Target, a polyketide cyclase from Bacteroidota (possibly one domain): MVSFASLKQTIMYLKSILLTVNSLIISAGLFAQNNGKMKSINNKAPVKCSKSITINASSERVWKILTDIDNWNTWQTEIHNPKLNGELLPETTFDWKTGGVKIHSTLHTVEPFKRFGWTGKATGMFAIHNWTLTEINGQTMVTVDESMDGFLAKLFKKSFNKNLEKGMHTWLELLKKECEK

Starting design, a 73-residue minibinder: EDDDDFHDVDMSDMSPENRELVRELKRLIRKVANAGSDEEKEEAERELKRFVKKYKNGESGDLIMNIMTAAFR

Predicted complex (target, then binder):
């Protein structure tokens, strides 16, 4: 015969088990999302740059403009023929042209309003290109980082670092201009 | 023969001289990548550096830099 006290204790244990299971499900979902492959730049690479700018726009507006790859050429004046080859998701590729060279890139991170990153690969080079958005009081701090590994980066690191810094500056200035118009 | 692992370079509007520079640059980069010994690699690297130095300040300097840095963007 089960007493009222024993039944309450049993119900309490079942509620505790249910809360524990639900917490594990939530943690597994967050863990899977974090394993969505945020790839940090190589801080020991011979070629690397990190630059930031504050944009007077929400992170949602910055995100929309920054990740609309198919339309980069409407505001990023060095880019031609941009094409996203699927949905805006990790592992989707995109193709674009700059400086007379066609580029094939692979998204590694698409974290809405927060993080956007891709990799590029060619003989003698491997690059990681990352964007981070942080909204504070209706403004967005945008950080762009890139690292470059490979024998070309080692051989020409002075010229490559100068080119990368100039390129990052141009990206940030044009993004700010488009977001604030 | 000229299939390679580089990003495609649009050569359709290039002068014959610039097309030849692009072919030579690709050959020199492949030579470094395919070197079979440290000595072979160092010689290939010296040859590539001489080529880049010869052209980097001329009319084709931006083209050469853009090919080598194609993954930056």
């Amino acid at each position: 015969m089960v007493s009222f006290a024993s039944l309450k204790q049993t119900i309490m244990y079942l509620k505790s088990i249910l809360l524990t299971v639900n917490s594990l499900i939530i943690s597994a979902g967050l863990f899977a999302q974090n394993n969505g492959k945020m790839k940090s730049i190589n801080n020991k690479a011979p070629v690397k740059c990190s630059k930031s700018i504050t944009i007077n726009a929400s992170s949602e507006r910055v995100w929309k403009i920054l990740t609309d790859i198919d339309n980069w050429n409407t505001w990023q004046t060095e880019i031609h023929n941009p094409k996203l080859n699927g949905e805006l998701l990790p592992e989707t590729t995109f193709d674009w042209k700059t400086g007379g060279v066609k580029i094939h890139s692979t998204l590694h991170t698409v974290e809405p309003f927060k993080r956007f990153g891709w990799t590029g690969k060619a003989t003698g080079m491997f690059a990681i290109h990352n964007w981070t958005l942080t909204e504070i009081n209706g403004q967005t701090m945008v950080t762009v980082d890139e690292s470059m590994d490979g024998f070309l980066a080692k051989l020409f690191k002075k010229s490559f670092n100068k080119n990368l810094e100039k390129g990052m500056h141009t990206w940030l200035e044009l993004l700010k201009k488009e977001c604030e118009k | 023969e000229d299939d390679d692992d580089f990003h495609d370079v649009d050569m359709s509007d290039m002068s014959p001289e610039n097309r030849e520079l692009v072919r030579e640059l690709k050959r020199l980069i492949r030579k470094v990548a395919n070197a079979g010994s440290d000595e072979e690699k160092e010689e290939a690297e010296r040859e590539l550096k001489r080529f880049v130095k010869k052209y980097k300040n001329g009319e084709s300097g931006d083209l050469i830099m853009n090919i080598m840095t194609a993954a930056f963007r």

The target site combines a largely hydrophobic helical surface (F151, L152, L155, F156, F160, N163, L164) with strands and loops that include W96 to I103, T123 and M148. The binder's three helices and terminal loops lie against it.

No binder here has been made or tested, and all structures and binding effects are predictions. Each variant is compared with the reference, the best design so far, which is initially the starting design. Replacements are always in the binder.

## Variant 1

What follows from F6W in the N-terminal loop and I29T in helix 1?

Result: The pair is predicted to destabilize the complex. W6 keeps target T123 and adds L152, while the smaller, polar T29 keeps T123 and F151 but loses L152. The pose shifts, and binder F72 leaves target F160. Threonine may suit this hydrophobic patch poorly, though either replacement could be responsible.

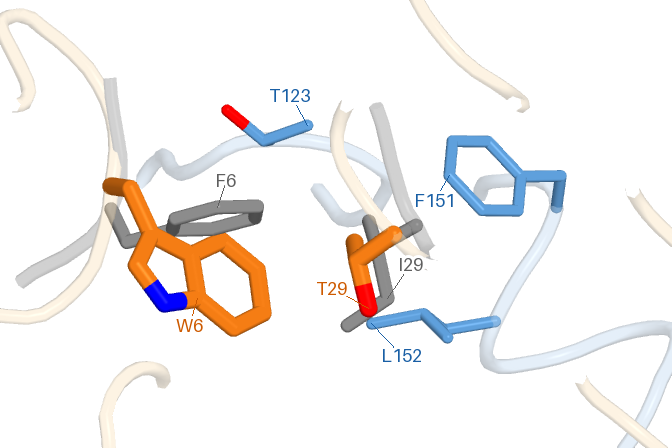
I29T and F6W near target T123, F151 and L152, with old side chains gray, new ones orange and target residues blue. The close-ups each come from a single predicted structure, whose polar contacts are dashed; the text follows the consensus of the predictions, so the two can differ.

## Variant 2

How does the design respond to A33M in helix 1 and T69F in helix 3?

Result: The predicted effect is about neutral, and the reference stays. M33 adds target T123 to its F151 contact, and F69 extends from F160 to M148, N163 and L164. Binder R73 gains a salt bridge to target E146 but loses T98, and binder I29 loses T123. Gains and losses may cancel.

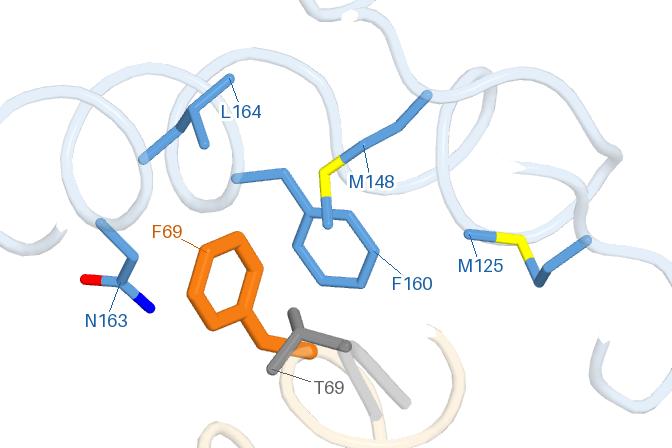
T69F with target M125, M148, F160, N163 and L164.

## Variant 3

What happens with V9N in the N-terminal loop and T69W in helix 3?

Result: This variant is far inferior by the score. V9 only grazes target G100, and N9 has no steady contact. W69 reaches target M148, N163 and L164 but gives up F160. Nearby in the loop, binder D8 loses its packing on target K102, and D10 its backbone hydrogen bond to G100. A disturbed loop or an oversized tryptophan could explain the drop.

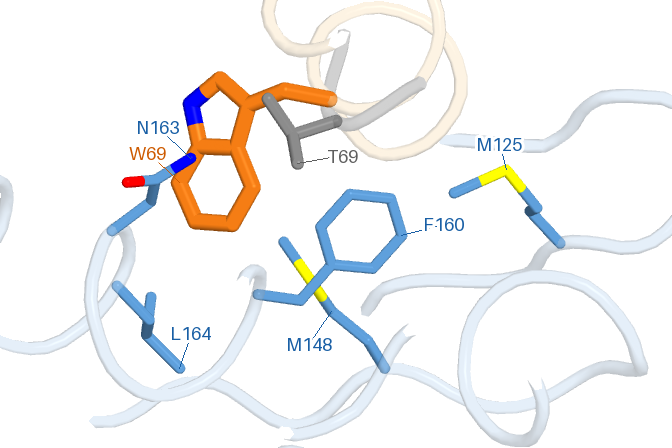
T69W beside target M125, M148, F160, N163 and L164.

## Variant 4

How do leucines fare at F6L in the loop and E45L in helix 2?

Result: They are computed to be unfavorable. L6 contacts target T123 as F6 does, while position 45 moves from target L155 to F151. Binder L48 picks up L155, but A33 loses F151 and K49 loses F156. The added hydrophobic side chain seems to redistribute packing more than extend it.

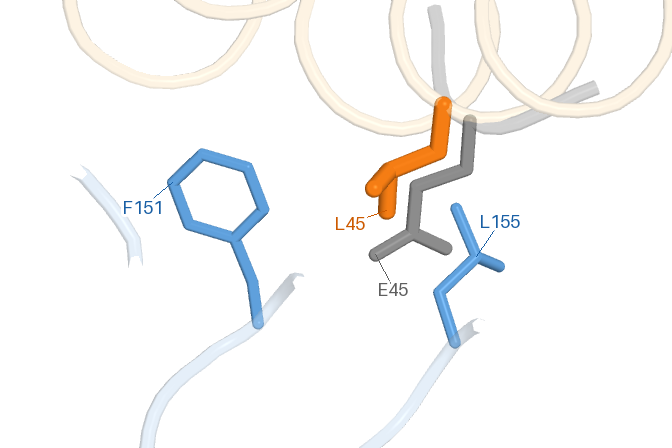
E45L with target F151 and L155.

## Variant 5

What do D10A and A71H, one in each terminal loop, do?

Result: The predicted effect is negative. Alanine cannot keep D10's salt bridge to target K97, and the backbone hydrogen bond to G100 also goes. H71 packs on target A122 and M125, where A71 has only glancing contacts. The lost polar anchor plausibly outweighs this packing.

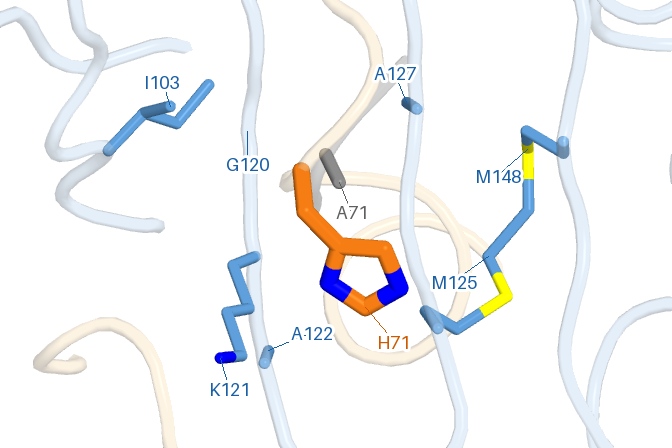
A71H among target I103, G120, K121, A122, M125, A127 and M148.

## Variant 6

What comes of K49A in helix 2 and F72R in the C-terminal loop?

Result: The variant is about level by the score and is not kept. K49 lies against target L155 and F156, whereas A49 just brushes F156. F72 contacts target V47, M148, F160 and L164, while R72 contacts A127 and M148. Neither original side chain appears essential, despite its packing.

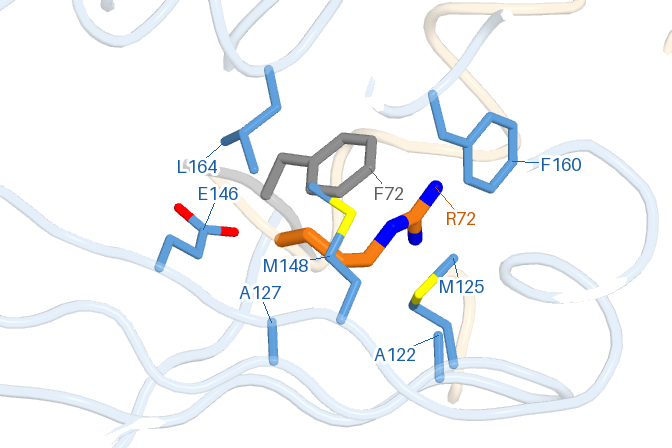
F72R with target A122, M125, A127, E146, M148, F160 and L164.

## Variant 7

How do A33E in helix 1 and A70L in helix 3 compare with the reference?

Result: Together they are predicted to destabilize the complex. Charged E33 largely loses alanine's contact with target F151. L70 packs on target A122 and M125 instead of V101, and binder F72 loses F160. A carboxylate beside an aromatic ring may be costly, as may the rearrangement around leucine.

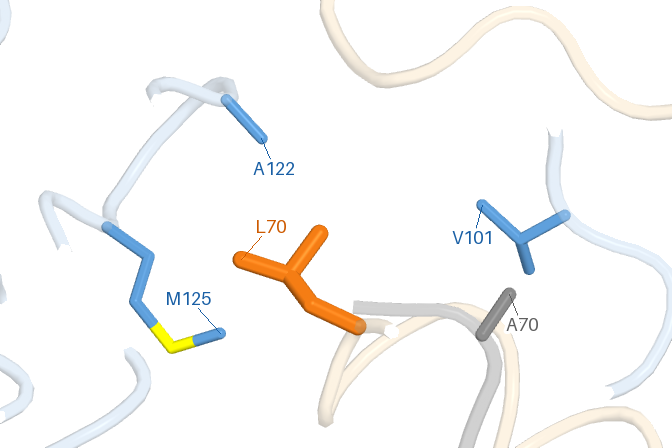
A70L near target V101, A122 and M125.

## Variant 8

What is the effect of V32Y in helix 1 with T69V in helix 3?

Result: It is computed to be strongly unfavorable. Y32 adds target L155 to F151, and V69 adds M148 and N163 to F160. Only binder I29's contact with target T123 is lost, so the contacts do not explain so large a drop.

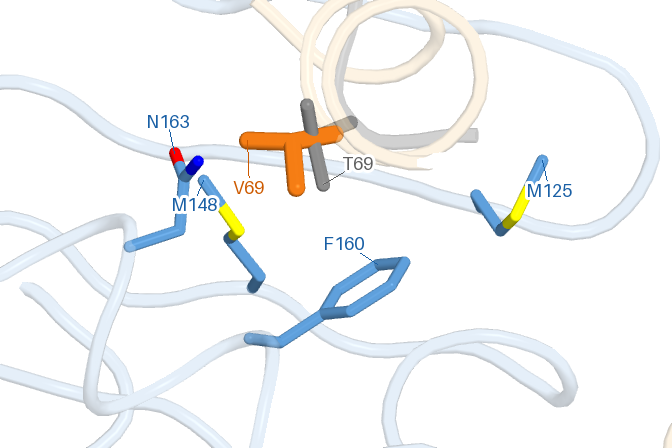
T69V with target M125, M148, F160 and N163.

## Variant 9

What happens when V52L in helix 2 accompanies M68I in helix 3?

Result: The variant is far inferior by the score, and no reliable pose is predicted. In the reference, V52 rests on target F156, and M68 on L152, F156 and F160. Both replacements remain hydrophobic, which suggests that shape matters here: leucine is larger than valine, and isoleucine is branched where methionine is flexible.

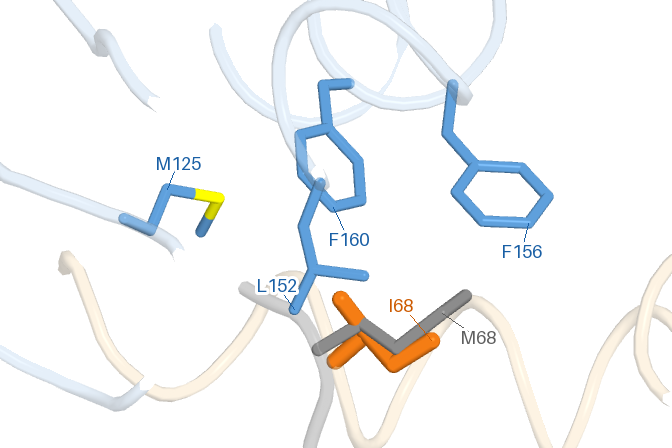
M68I with target L152, F156 and F160.

## Variant 10

How do D10N in the N-terminal loop and K49F in helix 2 fare?

Result: The pair is computed to be unfavorable. Neutral N10 loses the salt bridge to target K97 and the backbone hydrogen bond to G100. F49 covers the same target residues as lysine, L155 and F156. Since the D10A variant also falls behind, the charge at position 10 probably matters.

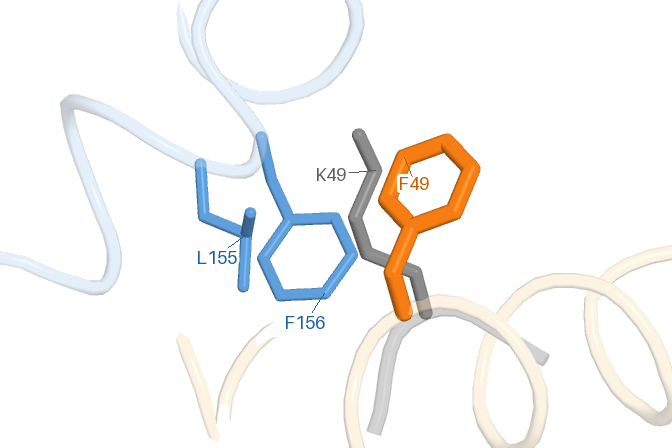
K49F against target L155 and F156.

## Variant 11

What follows from H7I and F72A, one in each terminal loop?

Result: This pair is predicted to stabilize the complex, and the variant becomes the reference. H7 packs on target K102 and I103 and hydrogen-bonds to the backbone of K102 and H104, whereas I7 has no steady contact. A72 retains only target F160. However, binder T69 gains a hydrogen bond to target N163, and R73 a salt bridge to E146. Removing bulk may let the C-terminus settle better, though neither replacement is tested alone.

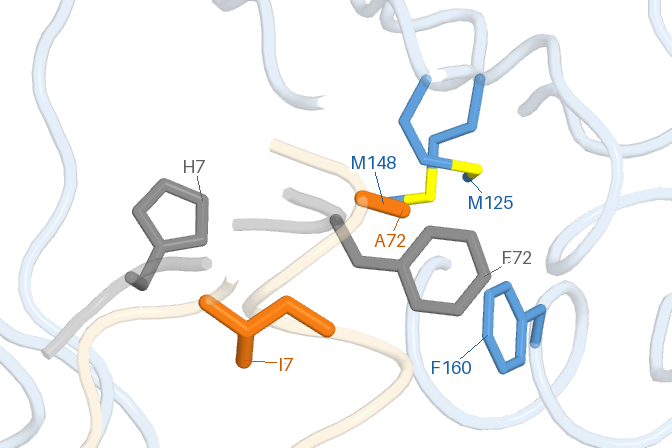
F72A and H7I, with the old binder laid onto the new pose, and target M125, M148 and F160.

## Variant 12

What do L48I in helix 2 and M68Q in helix 3 do?

Result: The predicted effect is strongly negative. I48 still contacts target F156, and Q68 still contacts F156 and F160. Binder M65 loses F160, A33 loses F151, and the salt bridge from R73 to target E146 breaks. A polar amide probably suits these aromatic rings less well than methionine does.

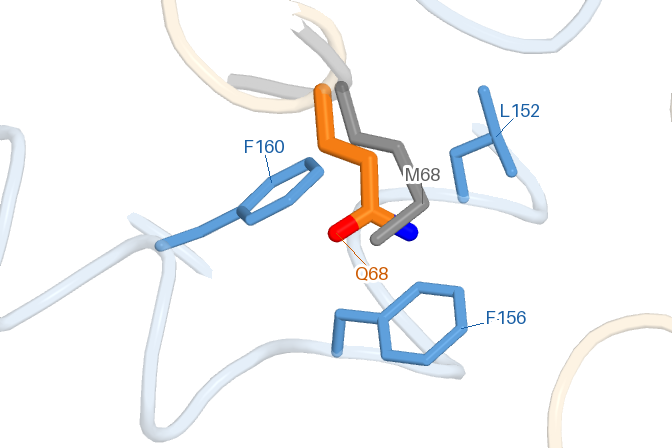
M68Q with target L152, F156 and F160.

## Variant 13

How does the design respond to A33E in helix 1 with M68K in helix 3?

Result: These are predicted to destabilize the complex greatly, and no dependable pose emerges. In the reference, A33 meets target F151, and M68 meets F156 and F160. Both replacements bring charge to hydrophobic surfaces, where shedding water is likely to be costly.

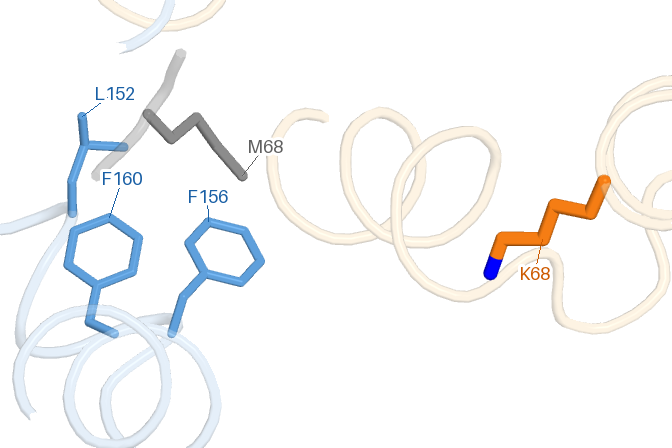
M68K, with the variant laid onto the earlier design's pose, near target L152, F156 and F160.

## Variant 14

What comes of L48M in helix 2 and I67E in helix 3?

Result: The variant is far inferior by the score. M48 keeps target F156, but E67 only skims G99 to V101, where isoleucine packs on V101. Binder A70 loses target T98, M65 loses F160, and R73 loses its bridge to E146. The charge may unseat helix 3, although L48M could contribute.

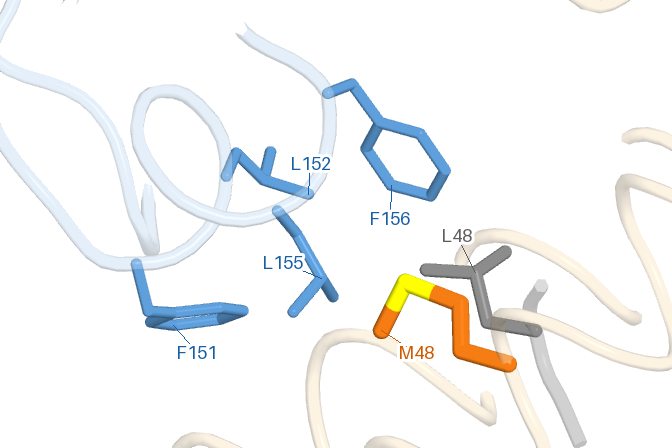
L48M near target F151, L152, L155 and F156.

## Variant 15

What happens with the helix 3 neighbors T69F and A70N?

Result: The predicted effect is positive, and both are kept. F69 trades threonine's hydrogen bond to target N163 for packing on M148, F160, N163 and L164. N70 keeps alanine's contacts with target T98 and V101. Binder M68 regains target L152, while A72 leaves F160. F69 may fill space vacated by F72, which would fit the neutral outcome of variant 2, but the accompanying replacements also differ.

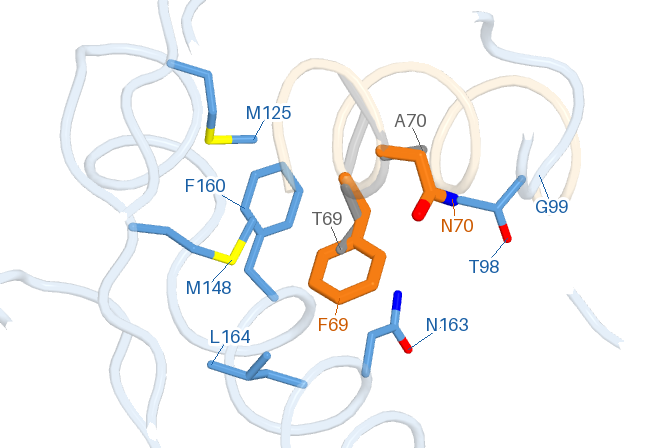
T69F and A70N with target T98, G99, M125, M148, F160, N163 and L164.

## The final design

Variant 15 is the best overall, carrying H7I, T69F, A70N and F72A. It is far superior to the start by the score, and its interface is predicted with confidence.

Final sequence: EDDDDFIDVDMSDMSPENRELVRELKRLIRKVANAGSDEEKEEAERELKRFVKKYKNGESGDLIMNIMFNAAR

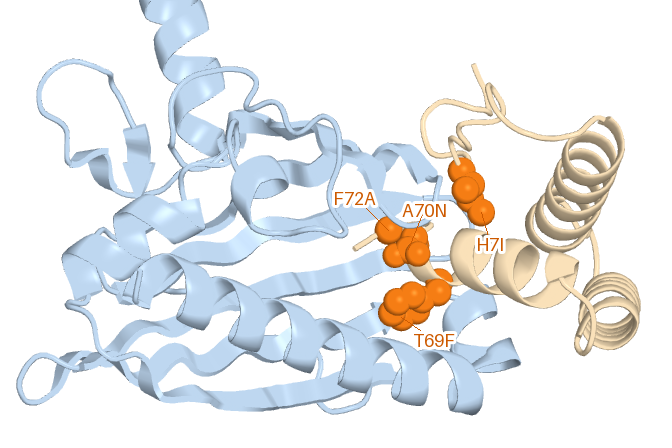
The final complex, with the target pale blue, the binder pale orange and the side chains that differ from the start as orange spheres.

## What this target wants

Because replacements come in pairs, preferences at single positions are inferences. The predictions favor a shape-matched hydrophobic face against the target's helical surface: binder I29, V32 and A33 on F151, L48 and V52 on F156, and M68 across L152, F156 and F160. Every variant that replaces M68 falls far behind.

They also favor phenylalanine at binder position 69, against target M148, F160 and L164, combined with asparagine at 70 and a small alanine at 72. Hydrophobic I67 covers target V101. Salt bridges flank this core, from binder D5, D10 and R73 to target K121, K97 and E146 respectively, while binder D5, D8 and D10 add backbone hydrogen bonds.

The predictions argue against charge at binder positions 33, 67 and 68, against neutralizing D10, and against adding bulk merely to gain contacts.